The target was an SMP-30/gluconolactonase/LRE family protein from Mycobacterium.

Target sequence: MFINGLAFTGEGPVGRSLLVTATLSSGLLAYAVAAPGAPSWAQARLVHTFDNGWPDGMLISPSGQAWVALTGADRIDVIDPGGECSAVLDLPAGSFPTNVCIGGAGLDELYVTAAGSQSLLRVRFDPSDPSDPSLL

Starting nanobody, numbered sequentially like the target: EVQLVESGGGLVQPGGSLRLSCTTSTSLFDFIVLGWYRQAPGKQRELVASIYLFGGLRYADSMKGRFTISRDNARNTVFLEMNNLTTEDTAVYYCNAWRLNREGRGENYWGQGTQVTVSS

Backbone model:
């Protein structure tokens, strides 16, 4: 088992979780957090199993969706809190994405580290643009 | 099936205010971008304001300071508060929602539009 990316889920009336990618077993795992900085390491819950690729870095949306870089599959998968994949963002072939964050002046752009091209990709979401989503 | 229903349009005097609402049939969190566009007779549809999943806001330059976009996630509703209206704000206002699907494609959804008329 090769664990890699990690992020805490947001706040809410239910407890927080620590999400972890298990890169070599293609898993997204959740550890319950009983107190600040004290995840329960003995009892991981499998949230999602990816069909292909190696899950690596991630970010968590305001609704608790995990946006997970899949290095071997050259895409970002969006996993809902219930464990279902709800969206995919395809990236250039051979990019080997490793991590993802949100940026831009309006928090309207996604930034992706692309180990395959040793570069930083920028993705803009613009519904008025017919090349949707657009890679800049 | 995603449906957007606008309301709150109507006739208003110059200098007046209106609040437009757009209720979606699904969670607002399904959408990366939610927004308002408008189209006056003989003109192209133009962006008025957008609100992004991650909290960012965009306004067309001419609307900045007069219009406010906001969202109520519990009620699946997006708002446009319009203040200090002029006759140049007369248009049909459209709610827009955009998301990625499982195939990696963008999906745009539009309401039917609500008429805003600013006249004395």

All structures and binding effects described here were predicted by a model and are not experimental results.

Round 1 introduced I32V+Y52W+L53Y+G106Y into the starting nanobody, the first parent, and the variant was much less likely to bind, by the model. In the parent, I32 of CDR1 lay against target W67 and F125. In CDR2, Y52 rested on target D108 and hydrogen-bonded to the target's F125 backbone, while L53 met target P62. The variant could not be placed reliably, so no single mutation could be blamed.

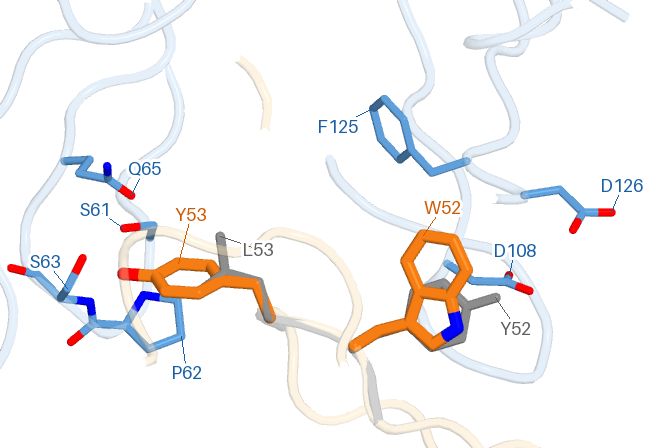
Y52W and L53Y overlaid on the parent's pose near target P62, D108 and F125, with old side chains gray, new ones orange and target residues blue. These views use one predicted model apiece and draw its polar contacts as dashes; the text counts only contacts that most of the models share.

Round 2 made F54L alone, which was expected to reduce affinity sharply. The CDR2 phenylalanine had nestled among target L59, S61, P62, W67 and I102, and with leucine the model found no dependable binding mode. Leucine is also hydrophobic, so the result suggested that this site needed the size or flat shape of the ring.

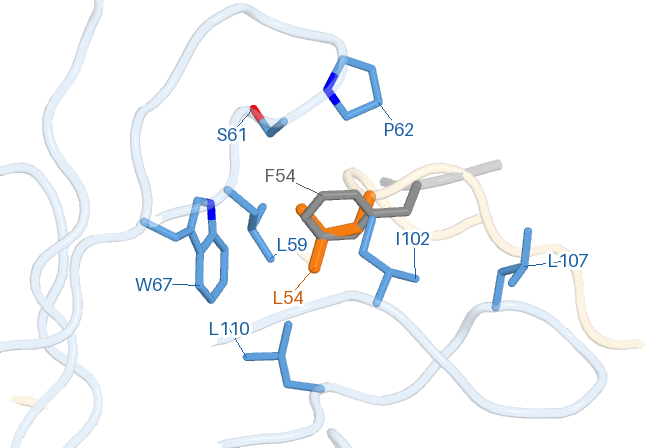
F54L beside target L59, S61, P62, W67 and I102.

In round 3, F29Y left predicted affinity essentially unchanged. This CDR1 residue kept its contact with target S63 and added one with target P62, but touching more of that loop brought no evident benefit. The parent was retained.

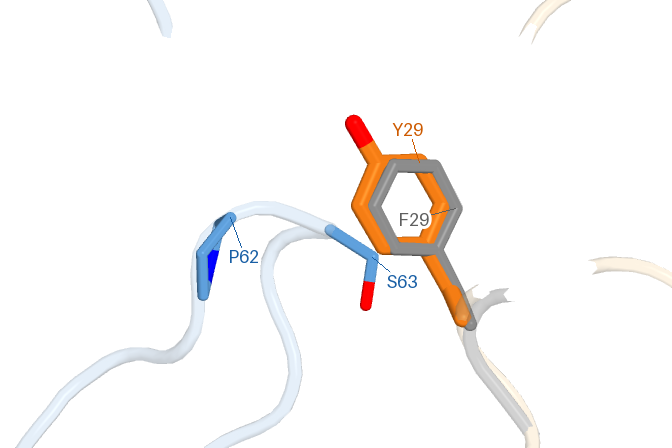
F29Y with target P62 and S63.

Round 4 tested N101Y, and the result was expected to be a far weaker binder. Both asparagine and tyrosine at this CDR3 position formed a backbone-to-backbone hydrogen bond with target V88, so the contacts did not explain the loss. A large ring may have been awkward to accommodate where the two main chains paired.

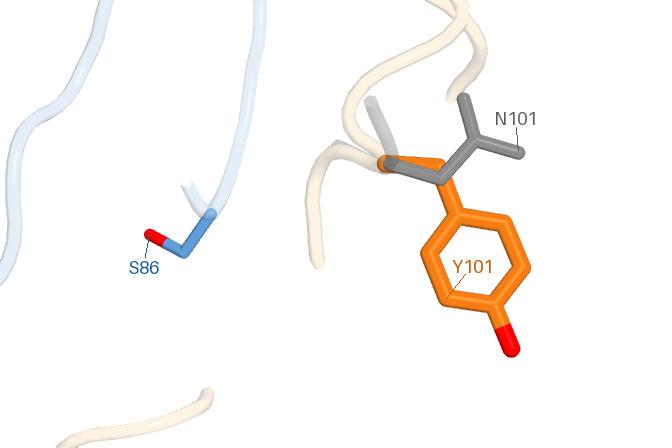
N101Y next to target S86.

Round 5 combined F29L+Y52F+N101L, which lowered the modelled likelihood of binding. Binder L29 touched target P62 and S63, and binder L101 preserved the backbone pairing with target V88. Binder F52 still lay on target D108 but, lacking a hydroxyl, lost the hydrogen bond to target F125. Binder W98 also exchanged target P127 for P130. The cost could not be assigned among these changes, and the parent stayed.

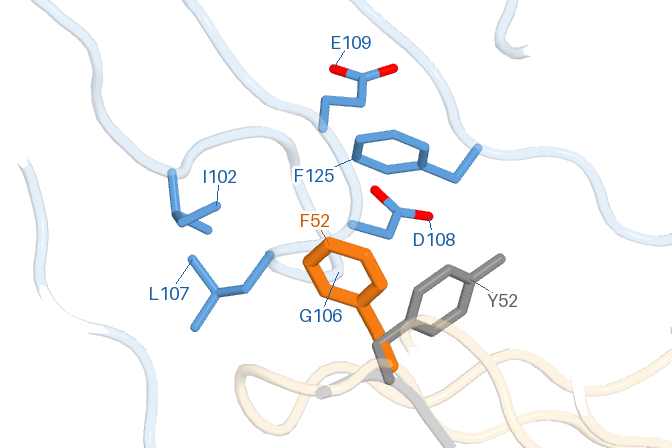
Y52F near target D108 and F125.

With R58Y+G104L+G106P in round 6, affinity was expected to fall steeply. Replacing R58 in CDR2 removed the charge behind a salt bridge to target D108. The two CDR3 glycines had only grazed the target, but replacing them, especially with proline, could have restricted the loop's shape. No reliable complex emerged to distinguish these possibilities.

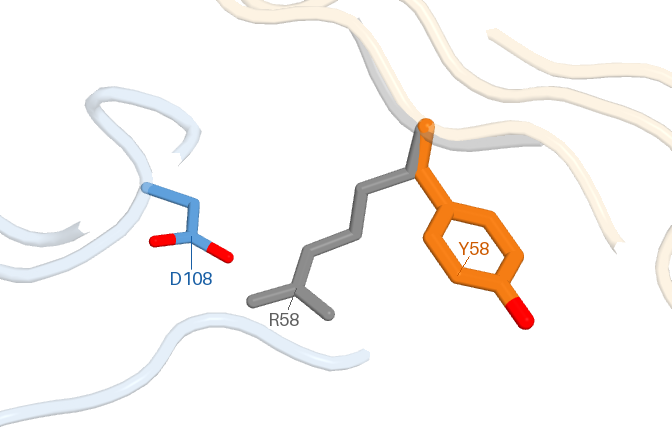
R58Y overlaid on the parent's pose beside target D108.

Round 7 brought Y52N+G56Y+R102K+G106M, giving what was expected to be a much weaker binder. In CDR2, N52 hydrogen-bonded to the backbone of target G106 and L107, and Y56 leaned on target A105 and G106. In CDR3, K102 lost the arginine's hydrogen bond to target C85. Binder position 52 no longer met target D108 or F125, and binder I32 left target W67. The new loop contacts apparently did not make up for those given away.

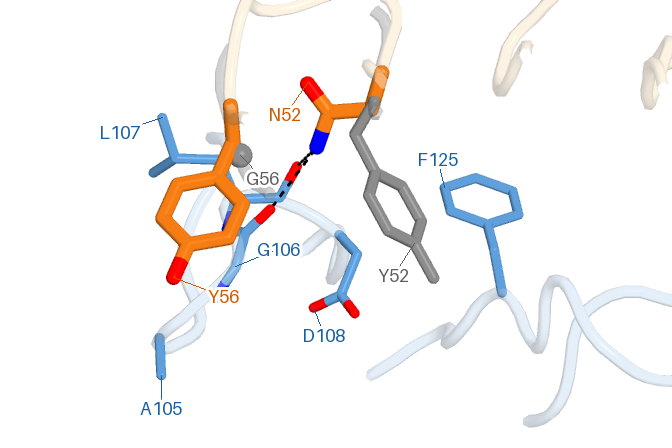
Y52N and G56Y near target A105, G106, L107, D108 and F125.

Round 8 applied I32S+Y52L+R58K+L100W, and by the model binding became far less likely. In CDR3, W100 reached target W67, L89, V123 and F125, whereas leucine had met L89 and P133. Binder L52 lay on target D108 and F125. However, the small, polar S32 scarcely reached target W67, binder F54 lost that tryptophan, and binder K58 made no salt bridge to target D108. The bulky new ring may have competed with its neighbors for the same hydrophobic surface.

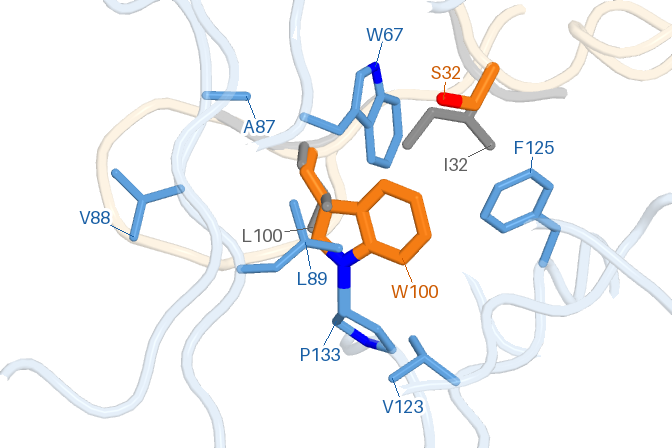
L100W and I32S with target W67, L89, V123, F125 and P133.

In round 9, Y52H+F54Y+L100F was expected to reduce affinity severely. The model could not settle on a pose. Tyrosine at binder position 54 would have brought a hydroxyl into the largely nonpolar site around target W67 and I102, a plausible penalty, although the other two mutations could also have contributed.

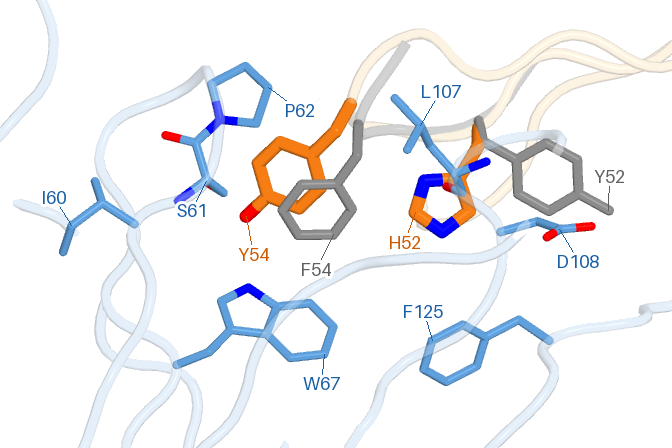
F54Y and Y52H overlaid on the parent's pose near target P62, W67, D108 and F125.

Round 10 made Y52I alone, which was expected to enhance affinity. Isoleucine gave up the hydrogen bond to the target's F125 backbone and instead fitted against target D108, F125 and P127. The pose shifted, bringing binder S50 onto target P127, while framework residue Y37 hydrogen-bonded to that proline's backbone and touched target P130. Binder L53 left target P62. The tyrosine's hydrogen bond was thus dispensable, and a compact, branched side chain seemed to let the nanobody seat better. This variant became the parent.

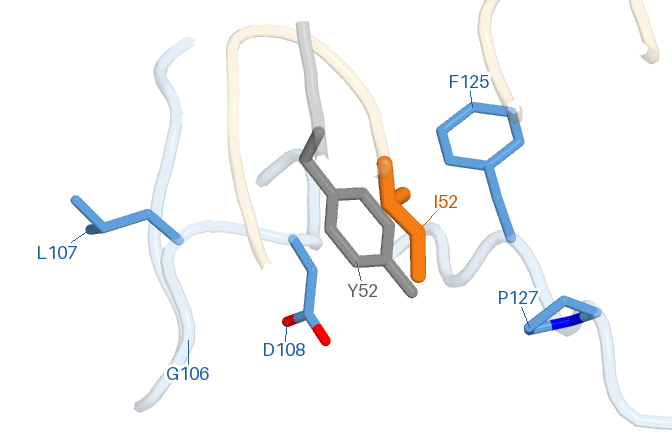
Y52I with target D108, F125 and P127.

Round 11 tried I52L+F54Y+L57I+L100Y on this parent, and the variant was much less likely to bind, by the model. It had no trustworthy pose. The mutations altered three hydrophobic contacts at once: binder I52 on target F125 and P127, binder F54 around target W67, and binder L100 on target L89. F54Y had now appeared in two unfavorable combinations, though never alone.

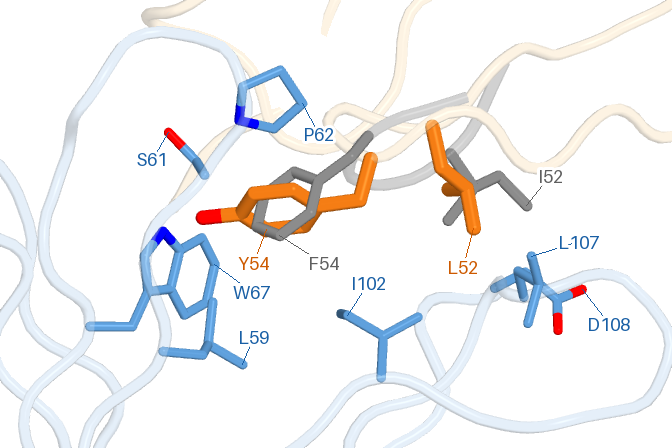
F54Y and I52L overlaid on the parent's pose near target L59, W67, I102 and D108.

In round 12, G104M by itself was expected to make a far weaker binder. The CDR3 glycine had only brushed target V88 and D90, yet with methionine the complex could no longer be modelled with confidence. Light contact evidently did not mean spare room: a long side chain may have crowded the target strand or distorted the binder's loop.

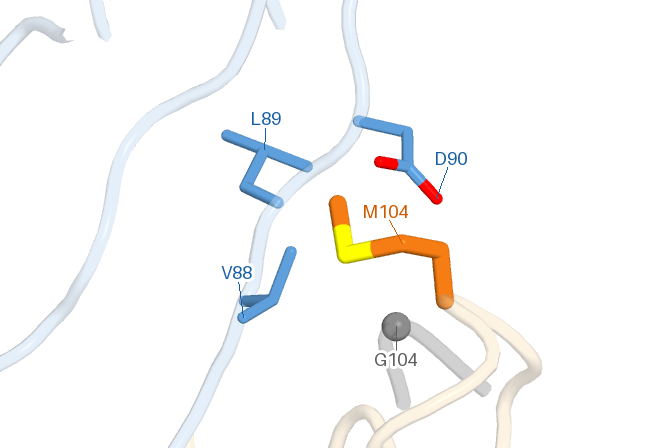
G104M overlaid on the parent's pose beside target V88, L89 and D90.

Round 13 introduced V33I+L53V+G104S+G106I, and the variant was expected to be a stronger binder. In CDR1, the longer I33 settled on target F125 and P127, which valine had hardly reached. Binder V53 lay against target W67 and F125, where leucine had met D108, E109, L110 and F125. Binder F54 gained target L110 and F125 while leaving L59, S61 and P62.

In CDR3, S104 hydrogen-bonded to the backbone of target V88 and D90, and I106 found target P133. Serine's small, polar side chain plausibly suited a strand edge that had not accommodated methionine. All four mutations were carried forward, with their individual contributions unresolved.

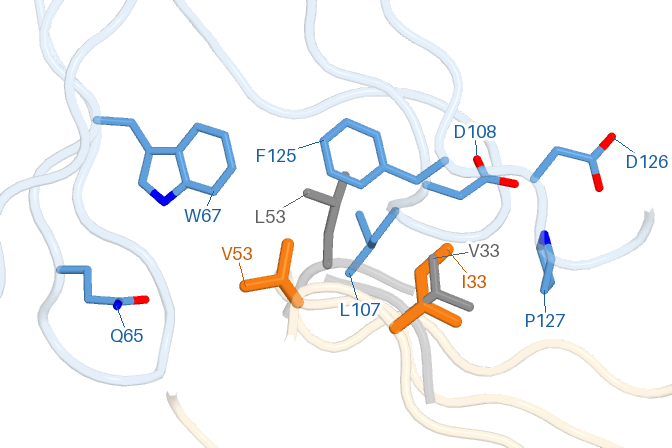
L53V and V33I with target W67, D108, F125 and P127.

Round 14 tested I32N+F54L+G55R+E103S, and a large loss of affinity was expected. No stable pose was found. The set put a polar residue where binder I32 had covered target W67 and F125, and placed a long, charged side chain next to binder position 54. It also repeated F54L, which had been damaging alone in round 2.

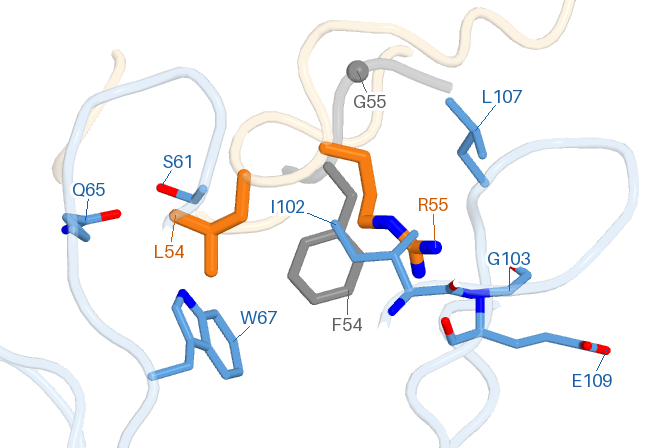
F54L and G55R overlaid on the parent's pose near target S61, W67, I102 and L107.

In round 15, F29D+S50G+N101T made binding more likely, by the model. Binder D29 stayed on target S63 and added a hydrogen bond to target Q65 through its own backbone, so an aromatic residue was not required beside this polar patch. Binder G50 gave up the contact with target P127, while binder L47 reached target S128 and binder F54 regained target L59 and S61. Binder T101 kept the backbone pairing with target V88. Threonine is small and favors extended backbones, which may have suited that pairing better than tyrosine or leucine, but its effect was not isolated. All three mutations entered the parent.

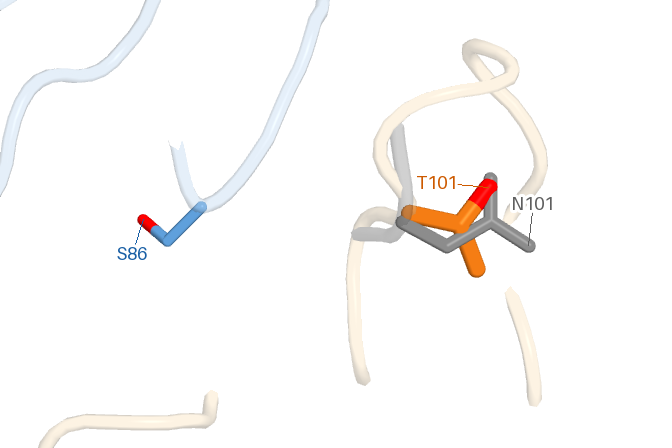
N101T next to target S86.

Round 16 made F54I, which was expected to reduce affinity. Isoleucine kept target S61, W67, I102 and F125 but no longer reached L59 or L110, and neighboring binder V53 lost target W67 and F125. A new backbone hydrogen bond between binder G56 and target L107 apparently did not compensate. As with leucine, a smaller aliphatic side chain seemed unable to replace the ring, and the parent was kept.

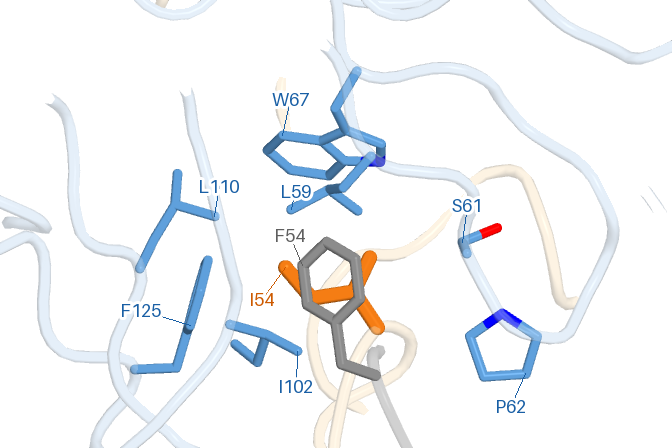
F54I among target L59, S61, W67, I102, L110 and F125.

The best design was the round 15 variant, carrying F29D+V33I+S50G+Y52I+L53V+N101T+G104S+G106I. Its interface was modelled with confidence, and it was expected to be a much stronger binder than the starting nanobody.

Final sequence: EVQLVESGGGLVQPGGSLRLSCTTSTSLDDFIILGWYRQAPGKQRELVAGIIVFGGLRYADSMKGRFTISRDNARNTVFLEMNNLTTEDTAVYYCNAWRLTRESRIENYWGQGTQVTVSS

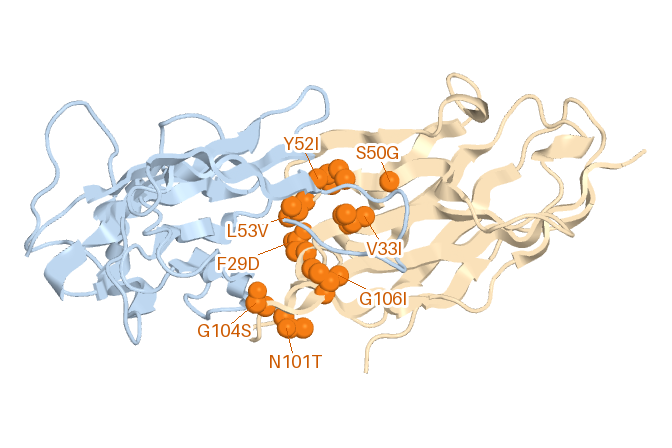
The whole final complex, with the target pale blue, the binder pale orange and side chains that differ from the start as orange spheres.

Against this target, the predictions favored hydrophobic coverage of W67, F125 and their neighbors. Phenylalanine at binder position 54 anchored that surface, supported by branched aliphatic residues at 32, 33, 52 and 53. Isoleucine at 52 was the only mutation shown to help on its own.

The predictions also favored backbone pairing with the target strand around V88, using small, polar residues at binder positions 101 and 104, with binder L100 lying alongside. The target's proline-rich stretch from P127 to P133 was met by binder Y37, W98 and I106, and binder R58 ended in a salt bridge with target D126. Binder position 29 accepted aromatic or acidic residues.

The clearest things to avoid, by the model, were smaller aliphatic residues at binder position 54, tyrosine at 101 and methionine at 104. Tyrosine at 54, polar residues at 32, aromatic residues at 100 and loss of the arginine at 58 were also suspect, although they were tested only in combinations.